# Fitting a helical minibinder to a Bacteroidales glycosyl transferase

A surface that mixes aromatic rings with charged side chains poses a chemical problem: a binder must cover the oily parts without stranding polar groups away from water. This site, on a glycosyl transferase family 1 domain-containing protein from Bacteroidales, presented such a mixture across a helix, a strand and neighbouring loops. All structures and effects described here were predictions from a structural model, and none was verified by measurement.

Target sequence: MKRLLIDINSIIPYYTVGFVTGIGRSTLELLKALSKVEDIPFEIVLFSQNTRGVKAKKDFSFKYLHFYMPYRKFFKKISSILQLKRWFCRYDLIHMPNNTDLEENERKVIYTIHDLIVCRYPEMWGVENDLSFFVKLKFSLRNCKAIVTCSESSKRDIIDFSGVPEDKVISIPWGIDREKFRSVKKSDFIKRVGISSLYYFSASCNHPRKNLSLILQAYRDYYEKGGVGQLVLLNPNKAEMIGFEDLMRSKRIIVCRCISDEELVELYSHAQCSIIVSEYEGFGFPVLESLACHTMVLSAANSSLVEAGGNVVDYVESLSVEAISRKMLKYDKKEKYETIDIKKIESHLNNFTWEKCAERYINFYRKQLSI

Starting binder, 65 residues: MLSKEEKIEIFLLIYFIIFAIIAIADYYYSVANGEDEKEALKELKKAFKIQKPNLKDLYEELKEL

Predicted complex (target, then binder):
Amino acid sequence: MKRLLIDINSIIPYYTVGFVTGIGRSTLELLKALSKVEDIPFEIVLFSQNTRGVKAKKDFSFKYLHFYMPYRKFFKKISSILQLKRWFCRYDLIHMPNNTDLEENERKVIYTIHDLIVCRYPEMWGVENDLSFFVKLKFSLRNCKAIVTCSESSKRDIIDFSGVPEDKVISIPWGIDREKFRSVKKSDFIKRVGISSLYYFSASCNHPRKNLSLILQAYRDYYEKGGVGQLVLLNPNKAEMIGFEDLMRSKRIIVCRCISDEELVELYSHAQCSIIVSEYEGFGFPVLESLACHTMVLSAANSSLVEAGGNVVDYVESLSVEAISRKMLKYDKKEKYETIDIKKIESHLNNFTWEKCAERYINFYRKQLSI
Amino acid sequence: MLSKEEKIEIFLLIYFIIFAIIAIADYYYSVANGEDEKEALKELKKAFKIQKPNLKDLYEELKEL
């Protein structure tokens, strides 16, 4: 039977500090979905080569292989040269679902590359002048067996960056957790944060790429033109809030920080619409999250946002103050139920299930294993 | 013929010897390059303290494969 190793280093923090990054969350959800599939025609082994001797709790029915490697340069170099994972078991393929875990000498590697935002905004990672980083990334992409990503937009970026053939890269969309993201009733939380009227919500405003400055300028224009709604922002970039203190003091703009998942779902559920006008996104989870909570999205028409939004969101005509402000003024005049078509949204969301994601990954693994 | 379990035991002994050689080499390399001798020894002891119980768990995991 063919054997696939899946690297699980990105989920180890969940078992030590209780949470994971976005990459770790996607890996965890994929593993949950894969564990529910019956009659997988190959063996899956969850593999960890970790630096602290910490093991994942065995939450999944798959086999595990943990081994310890001290965090020291000499150990790391020798372990890489020796290819220690090949000593412990025979495998036919290894999946590295992490952007940063590059294997220089492994021909049986498939990578999941979530996005190449680092190539567009290298300053976010401090690598704008780090030629070695980009050379190593390009080498790994060219020399691996295959590449998986989560959107056609990211697939194009990977091909443009690395020059690999189109058939080396496959796009497999992530899922949305419909048990978590759904329309919920109001609690006293809404009043506690100062929401007293209809409101517009942005969960995606913590970095300049998310266009918070554009959202704020559009809201000021909307307010000056007689807009009646509040603006609610989740974890907005503090530097970009400069100049809007008057609107914050008057509670026209409400800032939420460090909220729970339940509170986030409540904010989505009761917004007049969500505003997501990023310059670029790798997948667009906030679009799907808002739609799952039965809330319309005023969306940019770029990158993966057109894939996440499909034909069920309201695309701005341009990334301009006037276009966004005009849309908000029109939404003021509508009842919330008039802004959405629930049947159309549910049909669209059926394309973004973790079950379909796992099925597509299994088909992809079979193709790479030649079975 | 050796059993699967006996083969795993021999492999883990060899692996531990190689690990020990690498760990000791890393100690001397680190000290030669200016690391504090007592700190380098502390890291060496820590590596063995973690690896010993890990080999027992690794034996069980390899048995399942």
């Amino acid at each position: 039977m063919k054997r696939l190793l899946i690297d699980i280093n990105s989920i180890i923090p969940y078992y030590t500090v209780g949470f994971v990054t976005g990459i770790g969350r996607s890996t965890l959800e994929l593993l949950k979905a894969l564990s529910k599939v019956e009659d997988i025609p190959f063996e899956i082994v969850l593999f960890s080569q970790n630096t602290r001797g910490v093991k994942a709790k065995k939450d999944f029915s798959f086999k595990y292989l943990h081994f310890y490697m001290p965090y020291r340069k000499f150990f790391k170099k020798i372990s890489s040269i020796l290819q220690l994972k090949r000593w412990f078991c025979r495998y036919d393929l290894i999946h590295m679902p992490n952007n940063t875990d590059l294997e220089e000498n492994e021909r049986k590697v498939i990578y999941t590359i979530h996005d190449l935002i680092v190539c567009r905004y290298p300053e976010m990672w401090g690598v704008e002048n780090d030629l070695s980083f980009f050379v190593k990334l390009k080498f790994s992409l060219r020399n691996c067996k295959a590449i998986v990503t989560c959107s056609e937009s990211s697939k194009r970026d990977i091909i443009d960056f690395s020059g690999v053939p189109e058939d080396k890269v496959i796009s497999i969309p992530w899922g949305i957790d419909r048990e978590k993201f759904r329309s919920v009733k109001k609690s006293d939380f809404i009043k506690r944060v100062g929401i007293s009227s209809l409101y517009y919500f942005s969960a995606s405003c913590n970095h300049p790429r998310k266009n918070l400055s554009l959202i704020l300028q559009a809201y000021r224009d909307y307010y000056e033109k007689g807009g009646v709604g509040q603006l609610v922002l989740l974890n907005p970039n503090k530097a970009e809030m400069i100049g809007f203190e008057d609107l914050m003091r008057s509670k026209r703009i409400i800032v939420c920080r460090c909220i729970s998942d339940e509170e986030l779902v409540e904010l989505y559920s009761h917004a007049q619409c969500s505003i997501i006008v990023s310059e670029y996104e790798g997948f667009g989870f906030p679009v799907l999250e808002s739609l799952a909570c039965h809330t319309m999205v005023l969306s940019a028409a770029n990158s993966s946002l057109v894939e996440a939004g499909g034909n069920v969101v309201d695309y701005v005509e341009s990334l301009s103050v006037e276009a966004i402000s005009r849309k908000m003024l029109k939404y003021d005049k509508k009842e919330k139920y008039e802004t959405i078509d629930i049947k159309k949204i549910e049909s669209h969301l059926n394309n973004f299930t973790w079950e379909k994601c796992a099925e597509r990954y299994i088909n992809f693994y079979r193709k790479q294993l030649s079975i | 013929m050796l059993s699967k379990e006996e083969k795993i035991e021999i492999f883990l002994l060899i692996y531990f010897i190689i690990f020990a050689i690498i760990a000791i080499a890393d100690y001397y390399y680190s000290v030669a390059n200016g690391e504090d001798e007592k700190e380098a020894l502390k890291e060496l002891k820590k590596a063995f303290k973690i690896q010993k119980p890990n080999l027992k768990d690794l034996y069980e995991e390899l048995k399942e494969l």

The binder's first helix reached from target Trp87 and Phe88 to the loop carrying target Arg72. Its second helix followed the target strand around Leu65 and Tyr68. Each round applied swaps to the current lead, initially this starting design.

## Round 1: I18D/E35D/E43Q

For the I18D/E35D/E43Q variant, the interface was predicted to be far worse, and the binder could not be placed reliably. Previously, binder Ile18 had rested on target Trp87, while binder Glu35 and Glu43 had met target Arg72. Pressing a charged aspartate against an aromatic ring was a plausible cost, but no dependable structure was available to support this. The starting design remained the lead.

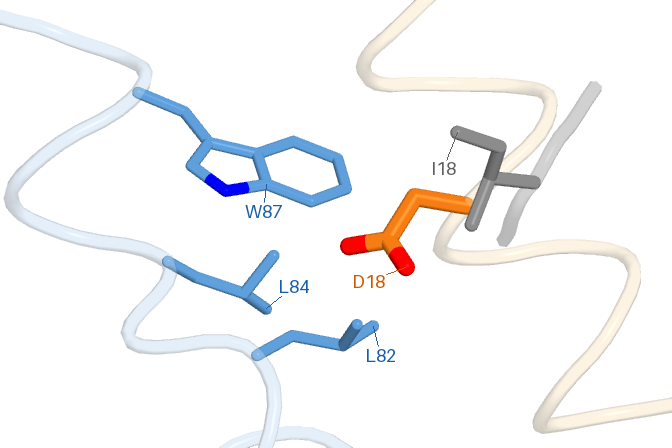
I18D near target Leu82, Leu84 and Trp87, with the variant overlaid on the earlier pose (old side chain gray, new orange, target residues blue). In every panel, a dashed line is a polar contact in that particular model; the text counts only contacts that most of the models share.

## Round 2: F19V/A23Y/D26E

Bearing F19V/A23Y/D26E, the binder was predicted to hold the target less strongly and was set aside. Binder Phe19 had spanned target Tyr68, Pro70 and Phe75, whereas valine reached only Phe75. Binder Tyr23 touched target Pro70 instead of Phe75. Binder Glu26 kept the salt bridge to target Arg72 but left Phe74 and Phe75. Reduced coverage of these rings may have contributed.

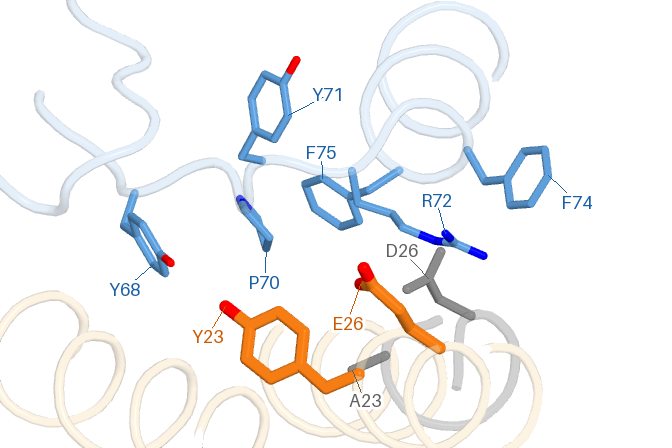
D26E and A23Y beside target Pro70, Arg72, Phe74 and Phe75.

## Round 3: F11K/D26N/S30D

Computed against the current lead, F11K/D26N/S30D was positive for binding and became the new lead. Binder Phe11 had lain on target Trp87 and Phe88. Lysine, a hydrocarbon chain with a charged tip, still lay on Phe88 and added a hydrogen bond to the Trp87 backbone.

Farther along the helix, the salt bridge to target Arg72 passed from binder position 26 to Asp30, where serine had offered a hydrogen bond. Binder Asn26 bonded to the backbone of target Pro70, something an amide can do as a hydrogen donor and a charged carboxylate cannot. Binder Tyr15 also gained target Phe67 and Leu84, and binder Ile22 shifted toward target Met69.

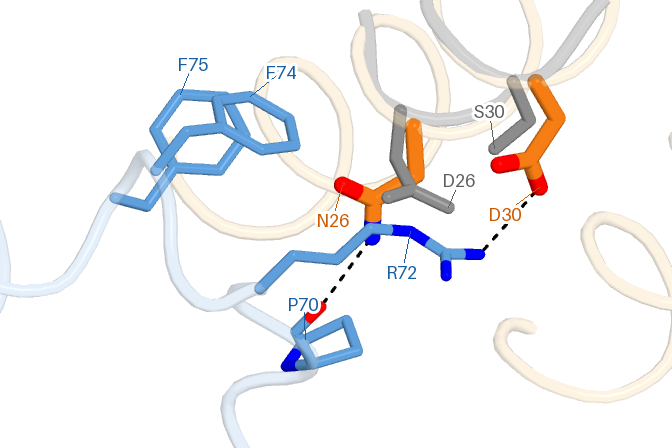
D26N and S30D near target Pro70 and Arg72, with the old binder overlaid on the new pose.

## Round 4: N26D/D30S

In this model, N26D/D30S appeared to leave the binder worse at binding, so the lead stood. Binder Asp26 recovered its salt bridge to target Arg72 but gave up the Pro70 backbone bond, and binder Ser30 returned to a hydrogen bond with Arg72. Because binder Lys11 was retained, this reversal indicated that the Asn26/Asp30 pair mattered, without separating its members.

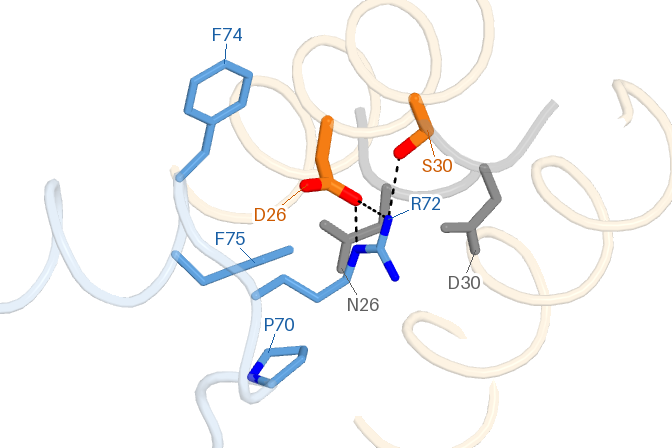
N26D and D30S beside target Pro70, Arg72 and Phe74.

## Round 5: P53A/D57E

The P53A/D57E variant had a better predicted interface and was carried forward as the lead. Neither proline nor alanine at binder position 53 touched the target consistently, and both acids at position 57 paired with target Lys55. Elsewhere, binder Ile18 gained target Met69 and binder Ala47 gained target Tyr68, while a few other contacts lapsed.

These changes did not clearly explain the gain. Alanine suits a helix better than proline, and glutamate reaches farther than aspartate, so either might have helped.

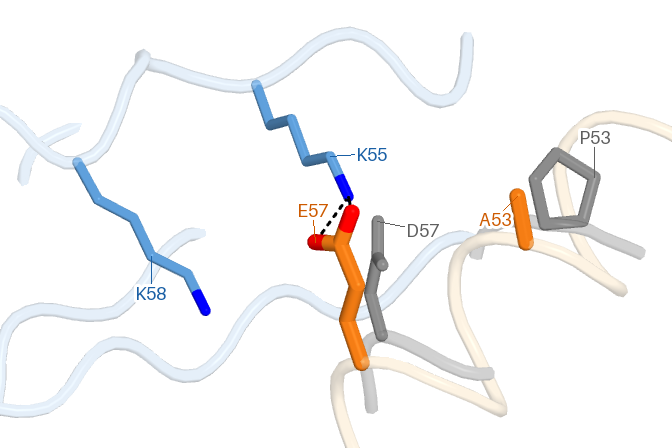
D57E and P53A, shown with target Lys55 and Lys58.

## Round 6: I22V/A47Q

With I22V/A47Q, the binder was expected to bind far less strongly, and the lead was unchanged. Binder Ile22 had covered target Met69, Pro70 and Tyr71; the shorter valine met Tyr71 and Phe75 instead. Binder Gln47 hydrogen-bonded to target Tyr68, where alanine had simply nestled. Meanwhile, binder Ile18 lost target Met69 and Trp87, suggesting that the added bond could not repay disturbed hydrophobic packing.

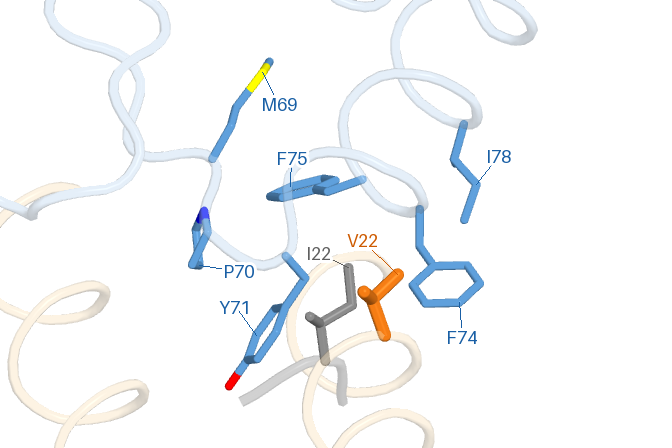
I22V among target Met69, Pro70, Tyr71 and Phe75.

## Round 7: L12Y/L58I

The computed outcome for L12Y/L58I was negative relative to the current lead, which was kept. Binder Leu12 had touched target Phe88, but tyrosine found no lasting partner. Binder Leu58 had sat against target Leu65 and Phe67, whereas isoleucine met His66. Isoleucine branches closer to the backbone than leucine, so it need not fill the same space despite its identical formula.

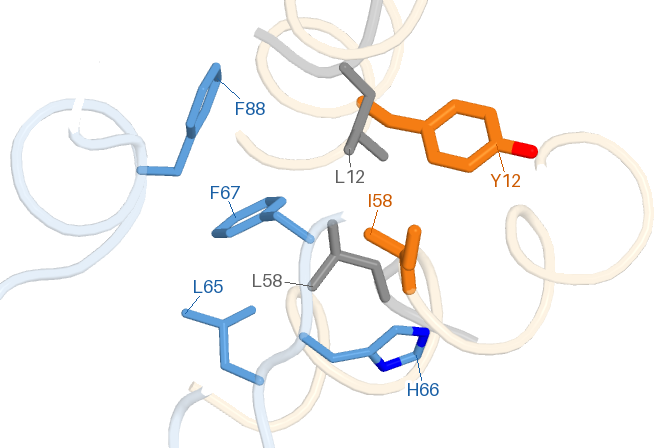
L58I and L12Y, shown with target Leu65, His66, Phe67 and Phe88.

## Round 8: A47I/L58I

A47I/L58I appeared to make the modelled binder worse at binding and was not kept. Binder Ile47 touched target Tyr68, as alanine had, gaining no new partner for its bulk. Binder Ile58 reached target His66 and Phe67 but again missed target Leu65. The recurring loss suggested that leucine fitted this strand better, although L58I was accompanied by another swap both times.

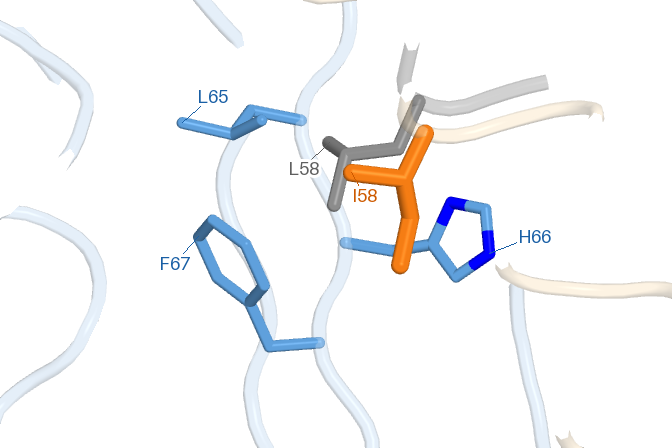
L58I against target Leu65, His66 and Phe67.

## Round 9: E57D/L58H

For E57D/L58H, the predicted interface was far worse, leaving the lead in place. Binder Asp57 preserved the salt bridge to target Lys55. Binder His58 touched target His66 and Phe67 and bonded to the His66 backbone, but it too abandoned target Leu65. A polar ring was probably a poor replacement for leucine on this hydrophobic patch, though the shorter acid may also have mattered.

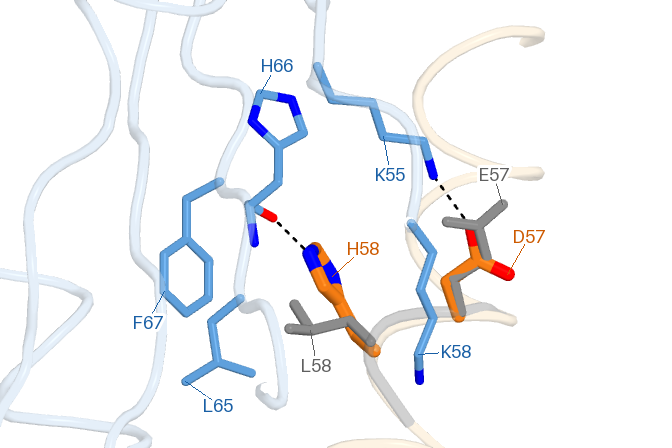
L58H and E57D near target Lys55, Leu65, His66 and Phe67.

## Round 10: K11L/F19M

Carrying K11L/F19M, the binder was predicted to bind much less strongly and was discarded. Binder Leu11 stayed on target Phe88 but had no polar tip for the Trp87 backbone. Binder Met19 kept target Met69 and Pro70 while losing Tyr68, which phenylalanine's broad ring had reached. Binder Tyr15 and Ile18 also lost target Met69, so the cost may have extended beyond the swapped positions.

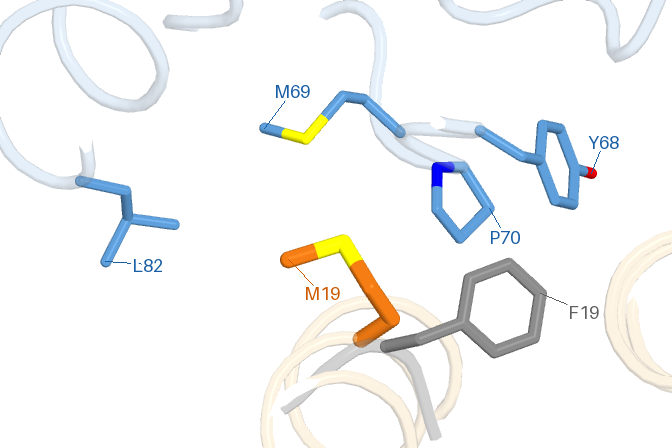
F19M beside target Tyr68, Met69 and Pro70.

## Round 11: D30A/E61R

Computed against the current lead, D30A/E61R was roughly flat for binding and did not replace it. Binder Ala30 lost the salt bridge to target Arg72. Binder Glu61 had paired with target Lys58 and bonded to the Tyr64 backbone, whereas arginine only grazed target Tyr64 and Leu65.

Salt bridges often contribute little when water can solvate both partners. Unless these swaps offset each other, both bridges were dispensable, which would make Asn26 the likelier contributor in the Asn26/Asp30 pair.

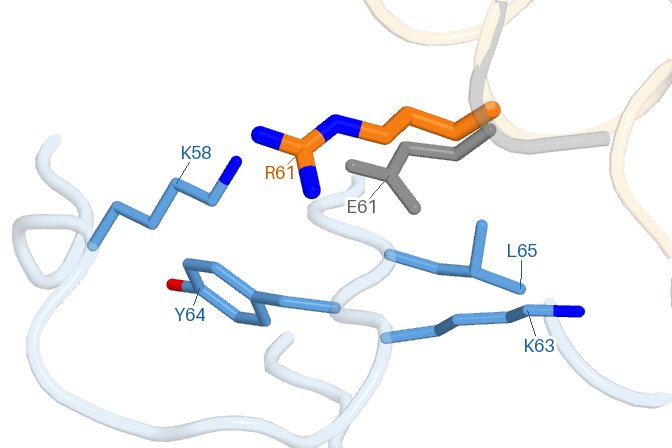
E61R near target Lys58, Tyr64 and Leu65.

## Round 12: N26K/N54H

In the model, N26K/N54H left the binder far worse at binding, and the lead stood. Binder Lys26 lay on target Tyr71 and Phe74, losing the Pro70 backbone bond and the contact with Arg72, whose positive charge it shared. Binder His54 kept asparagine's bond to the target His66 backbone and touched more of the strand. However, binder Tyr15, Ile18 and Phe19 lost target Phe67, Met69 and Tyr68, respectively, suggesting a displaced first helix.

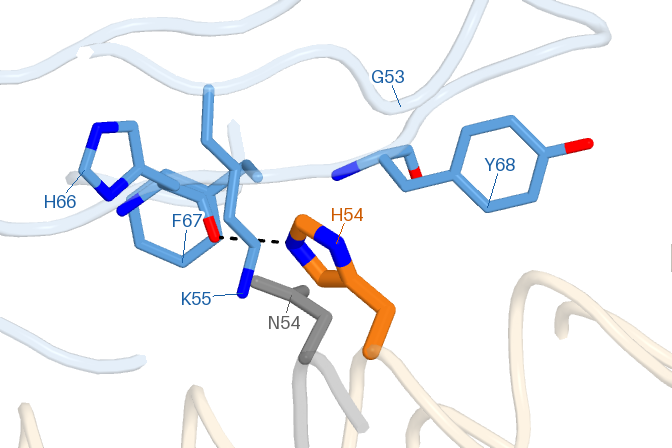
N54H beside target Lys55, His66, Phe67 and Tyr68.

## Round 13: N26Y/A47Y/N54A

The interface of N26Y/A47Y/N54A was predicted to be far poorer, and the variant was dropped. Binder Tyr26 traded the target Pro70 bond for backbone bonds at Lys73 and Phe74. Binder Tyr47 spread from target Tyr68 onto Pro70 and Phe75, while binder Ala54 could not bond to the target His66 backbone. The first helix again lost contacts with target Met69 and Tyr68, so the large rings may have won their new partners at the expense of the overall fit.

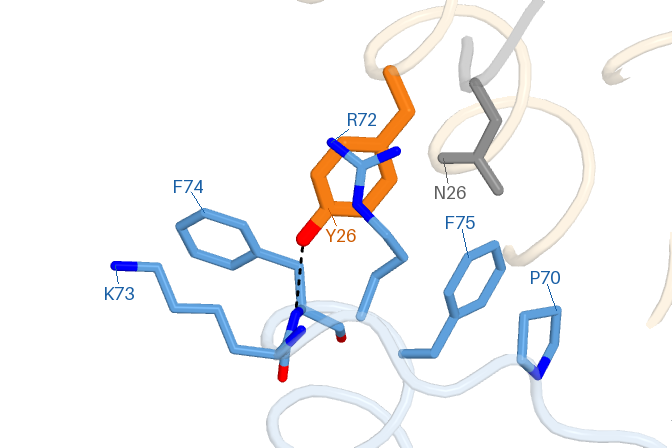
N26Y among target Pro70, Arg72, Lys73 and Phe74.

## Round 14: I18S/Q51L

Bearing I18S/Q51L, the binder was expected to hold the target far less strongly and was not retained. Binder Ile18 had filled the space among target Met69, Leu82 and Trp87; small, polar serine only brushed that region. Binder Gln51 had lain against target Tyr68 and bonded to its backbone, but leucine scarcely reached it. Each swap removed chemistry suited to its surroundings, and either could have dominated.

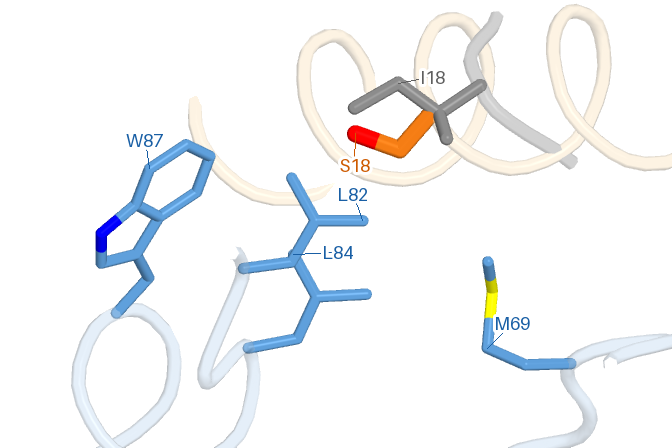
I18S amid target Met69, Leu82, Leu84 and Trp87.

## Round 15: K11V/A47R/L58I

The computed outcome for K11V/A47R/L58I was strongly negative, so the current lead remained. Binder Val11 touched target Trp87 and Phe88 without lysine's backbone bond. Binder Arg47 extended beyond target Tyr68 to Pro70 and Tyr71, and binder Ile58 once more missed target Leu65. Binder Ile18 also lost target Met69 and Trp87, consistent with another shift of the first helix.

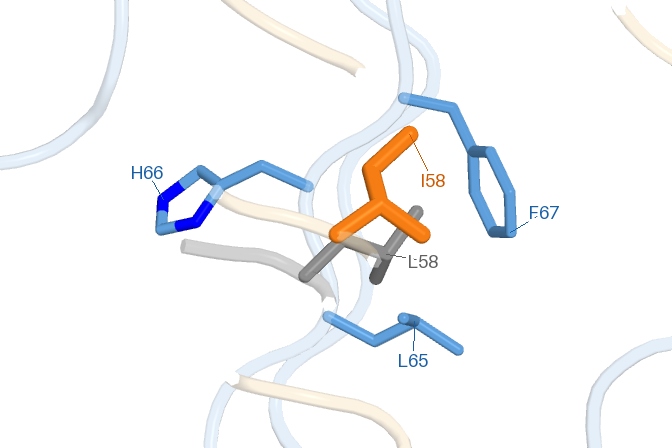
L58I beside target Leu65, His66 and Phe67.

## Round 16: E57D/E61D/L62F

E57D/E61D/L62F appeared to worsen modelled binding and was set aside. Binder Asp57 and Asp61 kept their salt bridges to target Lys55 and Lys58, although Asp61 no longer reached target Tyr64. Binder Leu62 had bridged target Leu65 and Phe88, whereas phenylalanine touched only Phe88. Preserving the charge pairs was thus insufficient, perhaps because packing along the strand had thinned.

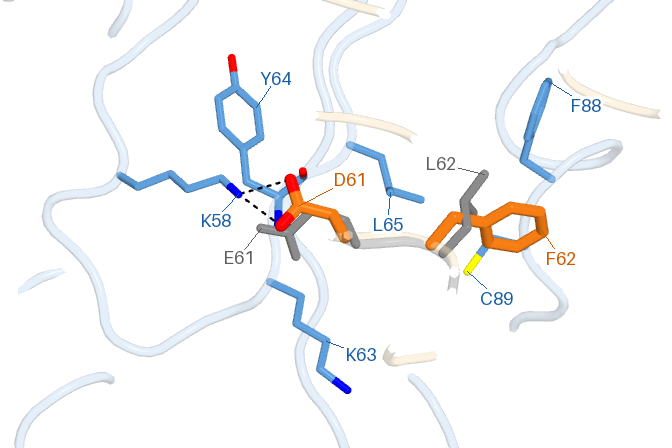
E61D and L62F near target Lys58, Tyr64, Leu65 and Phe88.

## Round 17: L12Y/N26Y/E61Q

For L12Y/N26Y/E61Q, the predicted interface was far worse, and the lead was kept. Binder Tyr12 only skimmed target Phe88. Binder Tyr26 lay on target Tyr71 and Phe74, without asparagine's Pro70 backbone bond. Binder Gln61 exchanged its links to target Lys58 and Tyr64 for Leu65 and the His66 backbone. Since position 61 had appeared tolerant in round 11, the tyrosines were the likelier cause.

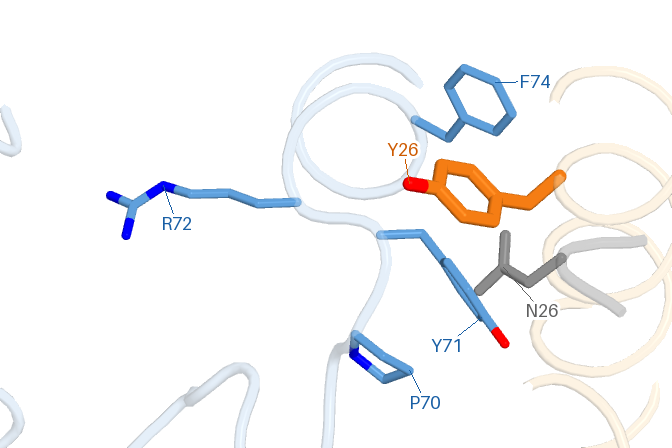
N26Y beside target Pro70, Tyr71, Arg72 and Phe74.

## The resulting design

The best design was the lead from round 5, carrying F11K/D26N/S30D/P53A/D57E. It was predicted to bind far better than the starting design, with a confidently modelled interface.

Final binder: MLSKEEKIEIKLLIYFIIFAIIAIANYYYDVANGEDEKEALKELKKAFKIQKANLKELYEELKEL

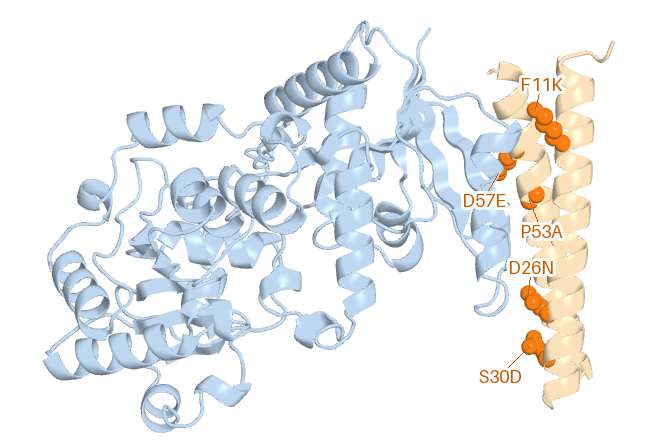
The final complex, with the target pale blue, the binder pale orange and side chains that differ from the start as orange spheres.

## What this target wants from a binder

Because swaps came in groups, preferences at single positions remained inferences. The predictions favored a well-fitted hydrophobic core. On the binder's first helix, Tyr15, Ile18, Phe19 and Ile22 surrounded target Met69 and reached its neighbours, including Tyr68, Pro70 and Trp87. Leucines at binder positions 58 and 62 covered target Leu65, Phe67 and Phe88, with binder Leu12 also resting on Phe88.

Around this core, the predictions favored polar side chains that reached the target backbone: binder Lys11 to Trp87, Asn26 to Pro70, Gln51 to Tyr68 and Asn54 to His66. They also favored a small residue at binder position 47, and Ala53 together with Glu57. The salt bridges from binder positions 30 and 61 seemed more negotiable.

The predictions disfavored variants with smaller or polar residues in the core, isoleucine or histidine at binder position 58, or bulkier side chains at positions 12, 26, 47 and 62. New contacts often accompanied poorer predicted binding when the packing around target Met69 or Leu65 was lost.